# Substitutions in a nanobody against a hotdog fold thioesterase

The target is a hotdog fold thioesterase from Flavobacteriia, possibly one domain of the full protein.

Target sequence: METLEITYTDVGDNFMTASMPVTSKVHQPDGVLNGGATVALAESLGGAASHVFVDTSKYLVRGVEIAANHLKSVRSGHVHAKAVLLHKGRTLQLWDIKVTDDEGNLISVVKLTNILLPKS

Starting nanobody: QVQLVESGGGLVQAGGSLRLSCAASGRTDSLKVMGWFRQAPGKERESVAAIVLLVGLTHYADSVKGRFTISRDNSKNTVYLQMNSLKPEDTAVYYCAAKNAGPGWGADDMDYWGQGTQVTVSS

Here is the predicted structure of the unmutated complex.
Amino acid sequence: METLEITYTDVGDNFMTASMPVTSKVHQPDGVLNGGATVALAESLGGAASHVFVDTSKYLVRGVEIAANHLKSVRSGHVHAKAVLLHKGRTLQLWDIKVTDDEGNLISVVKLTNILLPKS
Amino acid sequence: QVQLVESGGGLVQAGGSLRLSCAASGRTDSLKVMGWFRQAPGKERESVAAIVLLVGLTHYADSVKGRFTISRDNSKNTVYLQMNSLKPEDTAVYYCAAKNAGPGWGADDMDYWGQGTQVTVSS
């Protein structure tokens, strides 16, 4: 997280946001943002959001799946991720994570599924 | 369980400042959010400010943005509300609240409550 310079920026009733600068540290060889770095941003945000929105005195949170579709290239500026809680059942949690550029264009979409395991 | 104890309330003239404190004790390692609510006579309890303890992100009611600042000291399990440029409309009982986790930031979403501290702003 520190190496990628991810910053958590906002939190609300059912969402959390973060941003990450697009610099040479996260470029692939052709000078665009590496899709793996975008997934790292989303996973970091989803992890923080899961920590905030799950009662960890009662539940363990385990990742089941993360799936990403990369839609647009970015060379510079920042990317912005917003994680919205789509579903919180008794045992499953589904996050919708949208990544946009500085102009609000959709860069990537990510779905994160967690399972909630009772501690007692 | 978790006990929340507020302090720092009192009487202040309009334009003045107060700093509220809320100390948490008990099983505090599972707390995720702490915050402040207020209730004026005849009104519903309303959210004022909240802080996500892990990452330090803050949330404010529109009526207090730019005047109030929530902060934390995780080593003391304490949150603070710095209230500047106070107005008579800020007069209320201020309650500290906390939750273990879950969606929502309203009063119904909080797991633990303090007893409240009176803030009175005279004109």

The site spans a strand surface (target Y8 to G12, with M16), part of a helix (A48, H51, V52 and F53) and the following loop (V54 to K58). Numbering runs sequentially along each chain, without an antibody scheme. All structures and binding effects here come from computation, and none has been measured.

## V52S

Binder V52, in CDR2, grazes target V11 and the target's own V52. With serine here, predicted binding is reduced. The mutant finds no reliable placement on the target, perhaps because a hydroxyl suits these nonpolar neighbors poorly.

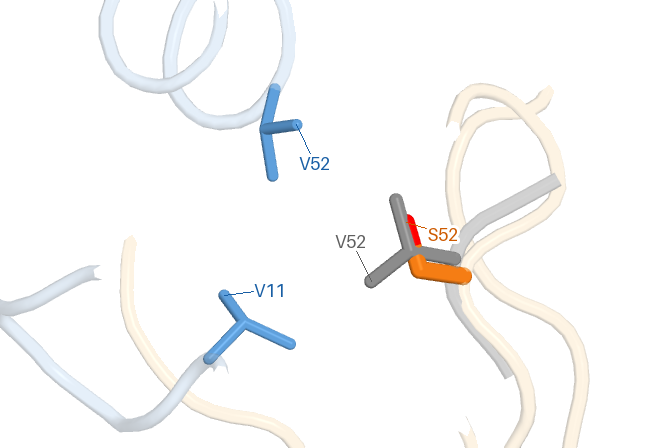
V52S beside target V11 and V52, with the old side chain gray, the new one orange and target residues blue. Each close-up shows one of several predicted models, with close polar atoms joined by dashes; the discussion ignores those that don't recur across predictions.

## K32T

Binder K32, in CDR1, hydrogen-bonds to target T56 and the backbone of H51 and V54, while lying against H51, V52 and T56. The threonine mutant scores below the starting design, and its binding position is uncertain. Threonine is probably too short to reach where the target helix turns into the loop.

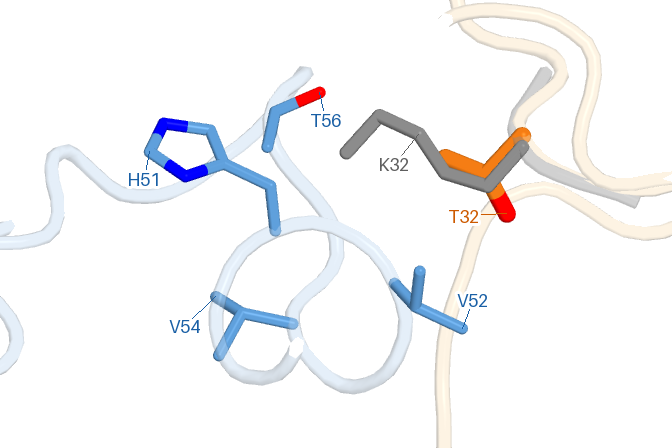
K32T with target H51, V52, V54 and T56.

## L57P

In CDR2, binder L57 lies along target strand residues T9, D10 and V11. Proline is predicted to be harmful, and no dependable complex emerges. Its ring likely covers less of the strand and constrains the binder's backbone.

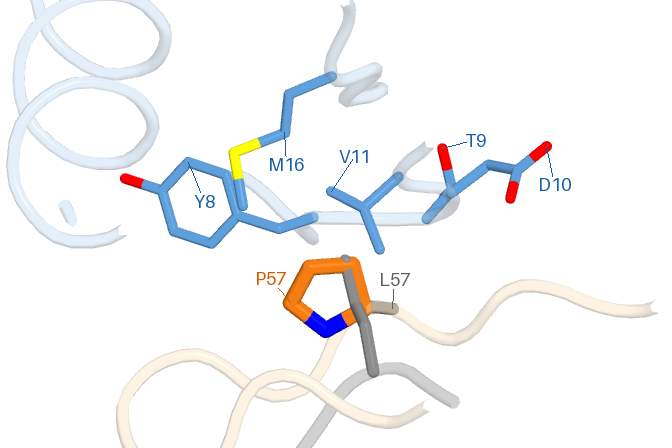
L57P with target Y8, T9, D10, V11 and M16.

## L54Q

Binder L54, also in CDR2, rests against target H51. The glutamine mutant is predicted to bind more weakly. Its placement is unresolved, but a polar amide may be a poor replacement for leucine against the histidine ring.

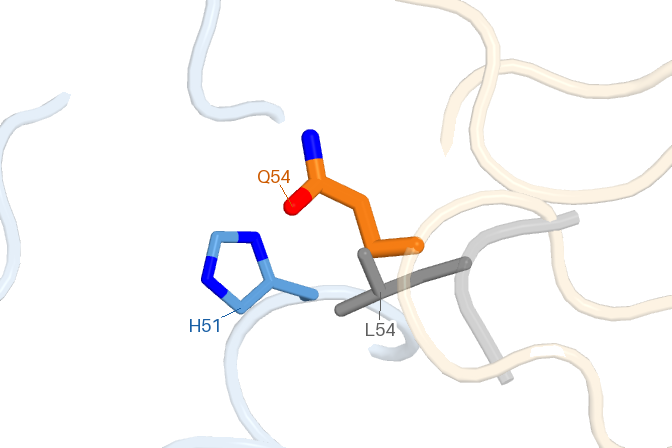
L54Q beside target H51.

## A107E

Binder A107, in CDR3, has no persistent contact with the target. Glutamate greatly improves predicted binding, making this mutant the best design so far. E107 makes no lasting contact either, so the contacts do not explain the gain. An effect on the shape of CDR3 is one possibility.

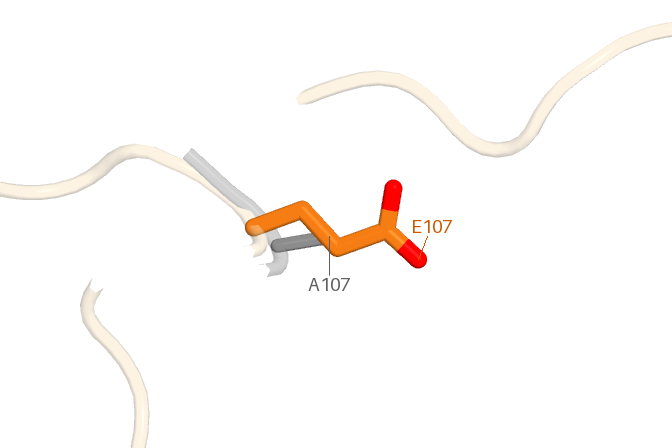
A107E, with the old binder laid onto the new pose and no target residue near enough to draw.

## S30L

On the A107E background, binder S30 in CDR1 touches target loop residue S57. The leucine mutant scores below the best design so far. It still touches S57 and gains no other partner, so the larger nonpolar group may be wasted beside this polar loop.

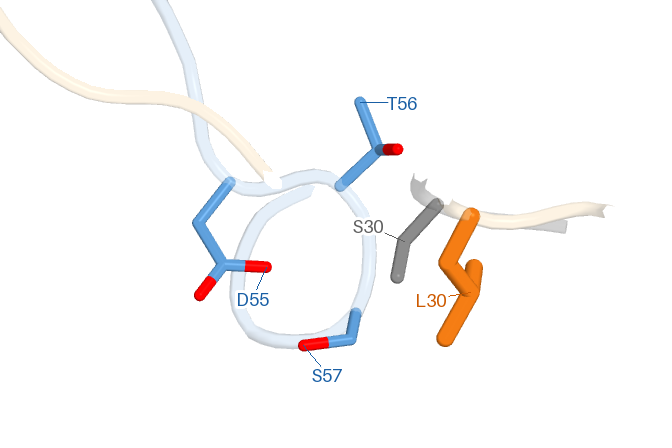
S30L with target D55, T56 and S57.

## A101N

Binder A101, in CDR3, sits against target D55. Replacing it with asparagine reduces predicted binding. N101 only brushes target V52 through D55, and binder K32 loses its packing against T56. The larger side chain may keep the two surfaces from settling together.

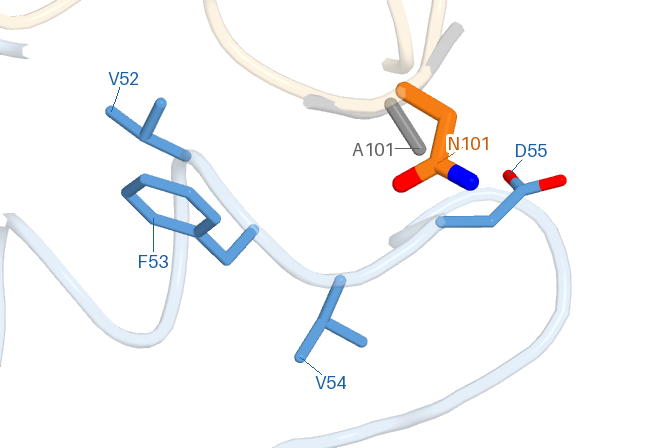
A101N with target V52, F53, V54 and D55.

## D29E/V55P

Binder D29, in CDR1, lightly touches target T56, while binder V55, in CDR2, rests against target Y8 and M16. The double substitution is predicted to be very harmful, and the mutant cannot be placed with confidence. Proline could disturb the fit against Y8 and M16, but this mutant does not separate the two effects.

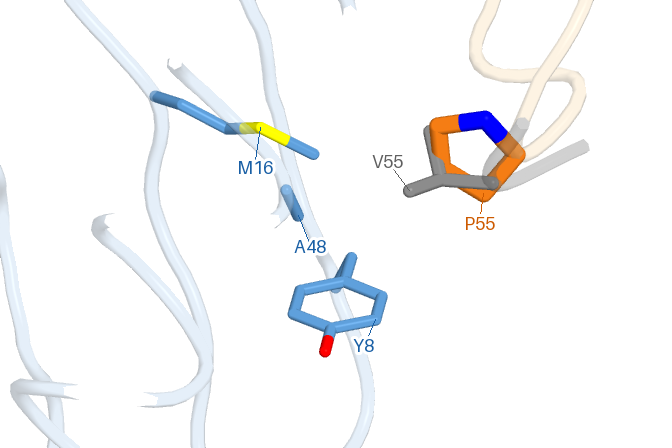
The V55P substitution of the pair, with target Y8, M16 and A48.

## L57Q

In the best design so far, binder L57 covers target Y8 as well as T9, D10 and V11. The glutamine mutant is predicted to bind more weakly.

Q57 hydrogen-bonds to D10 and the backbone of V11, but packs against V11 alone. Elsewhere, binder L54 gains contact with target V52 and binder N100 with D55, while packing is lost between binder K32 and T56 and between the two V52 residues. The new hydrogen bonds apparently do not repay the lost coverage, perhaps because these polar groups could already bond to water.

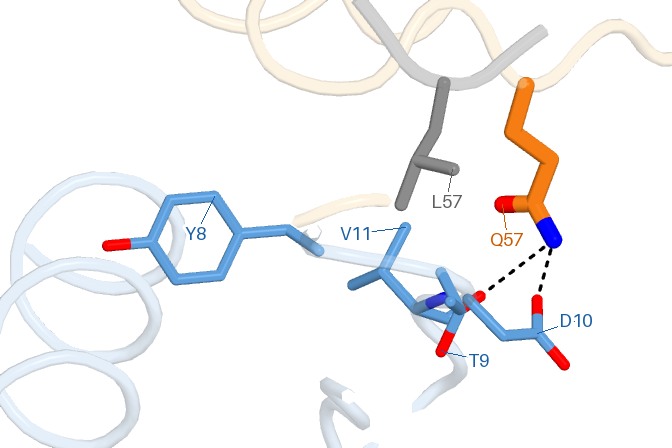
L57Q with target Y8, T9, D10 and V11.

## L57F

This mutant puts phenylalanine in place of the same leucine along target Y8 to V11. It scores far below the best design so far and has no trustworthy bound arrangement. Nonpolar character alone seems insufficient, and the rigid ring may not fit where leucine does.

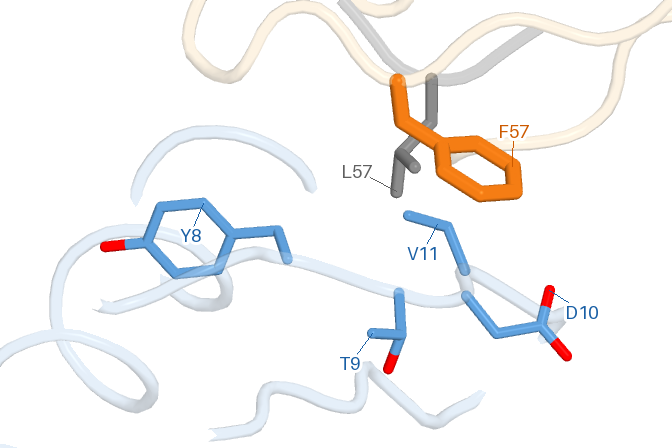
L57F with target Y8, T9, D10 and V11.

## N100S

Binder N100, in CDR3, makes glancing contact with target V54 and D55. Serine is predicted to be harmful. It keeps the same faint contacts, which leaves the loss largely unexplained, though a shorter neutral side chain has little to offer D55.

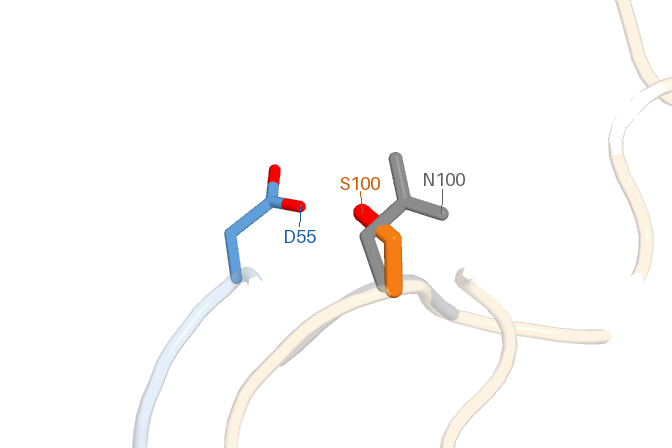
N100S beside target D55.

## L57P with A107E present

Proline again replaces binder L57, which on this background contacts target Y8 through V11. Predicted binding is sharply reduced, again without a reliable complex. Taken with glutamine and phenylalanine, this suggests that the strand favors leucine's particular shape and flexibility.

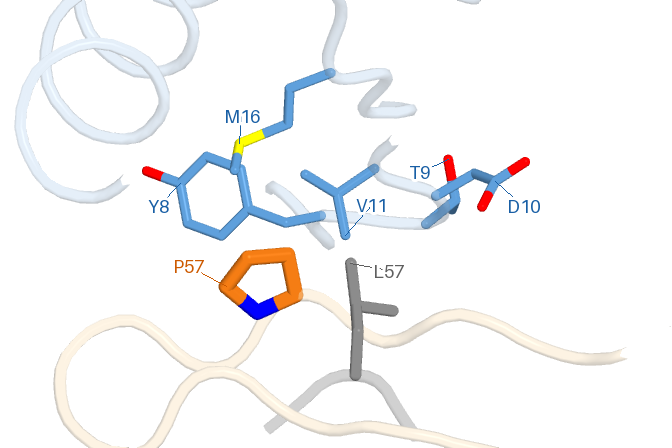
L57P on the A107E background, with target Y8, T9, D10, V11 and M16.

## V55A

Binder V55 touches both target Y8 and M16. Trimmed to alanine, the mutant is predicted to bind much more weakly. A55 keeps Y8 but no longer reaches M16, so valine's branches probably fill a hydrophobic space between them. This could also account for the D29E/V55P result, although D29E remains untested alone.

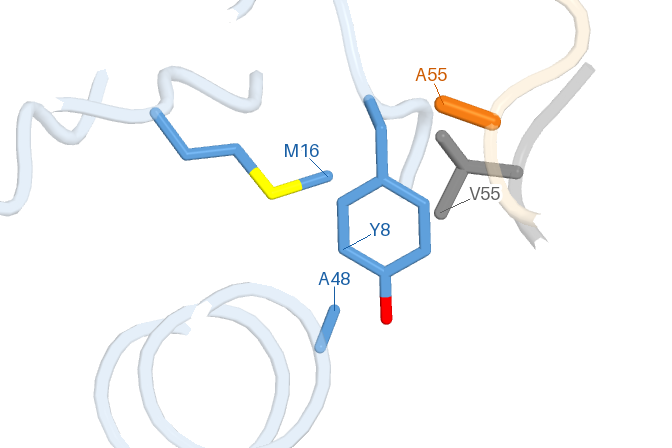
V55A with target Y8, M16 and A48.

## G106R

Binder G106, next to E107 in CDR3, makes no sustained contact with the target. Arginine is predicted to be helpful, and G106R/A107E becomes the best design so far. R106 has no regular target partner either. Replacing glycine might stiffen the loop, but the contacts offer no explanation.

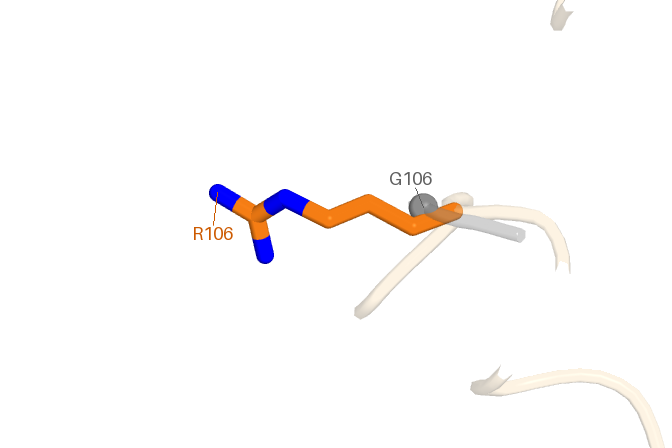
G106R, with no target residue near enough to draw.

## V33T/N100R

Binder V33, in CDR1, has no consistent target contact, and binder N100 now skims the target loop from V54 to S57. The double mutant scores above G106R/A107E, and both substitutions are kept.

T33 remains without a steady partner, whereas R100 lies against target D55 and forms a salt bridge with it, despite coming near the like charge of K58. Binder L54 also gains contact with target V52, and binder A101 with V54. The salt bridge is a plausible cause, since arginine brings reach and charge that asparagine and serine lack, but neither substitution is tested alone.

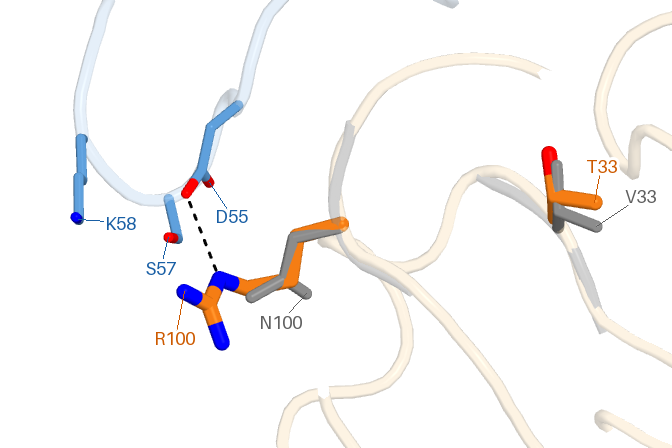
V33T/N100R with target D55, S57 and K58.

## The resulting design

The best design overall carries V33T/N100R/G106R/A107E. It is predicted to bind far more tightly than the starting nanobody, with moderate confidence in the modelled interface.

Final sequence: QVQLVESGGGLVQAGGSLRLSCAASGRTDSLKTMGWFRQAPGKERESVAAIVLLVGLTHYADSVKGRFTISRDNSKNTVYLQMNSLKPEDTAVYYCAAKRAGPGWREDDMDYWGQGTQVTVSS

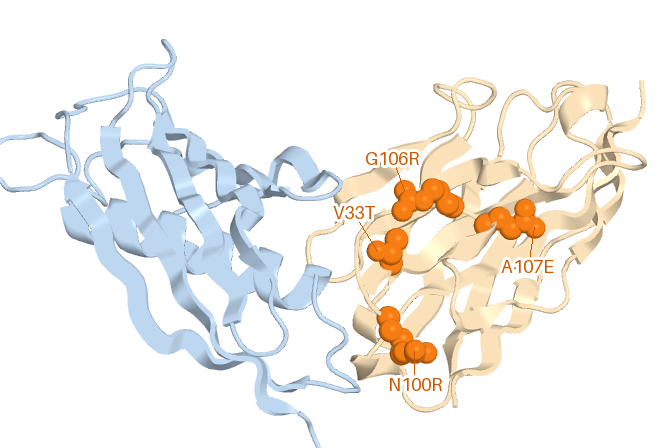
The whole final complex, with the target pale blue, the binder pale orange and side chains that differ from the start as orange spheres.

## What this target wants from a binder

Across the target's strands and helix, the predictions favor well-fitted aliphatic side chains in CDR2. Binder V55 spans Y8 and M16, L57 covers Y8 to V11, L54 meets A48, H51 and V52, and binder V52 meets target V52.

At the helix end and loop, they favor long, positively charged side chains: binder K32 for its hydrogen bonds to H51, V54 and T56, and probably R100 for target D55. Small residues suit binder positions 30 and 101. Binder G102 adds a backbone hydrogen bond to target V52, and P103 touches target V11 and F53, though neither is varied here. R106 and E107 are favored without any lasting target contact.

The predictions argue against polar replacements for the CDR2 aliphatic residues, even ones that add hydrogen bonds. They also disfavor proline or phenylalanine at binder position 57, shorter side chains at 32, 55 or 100, and added bulk at 30 or 101.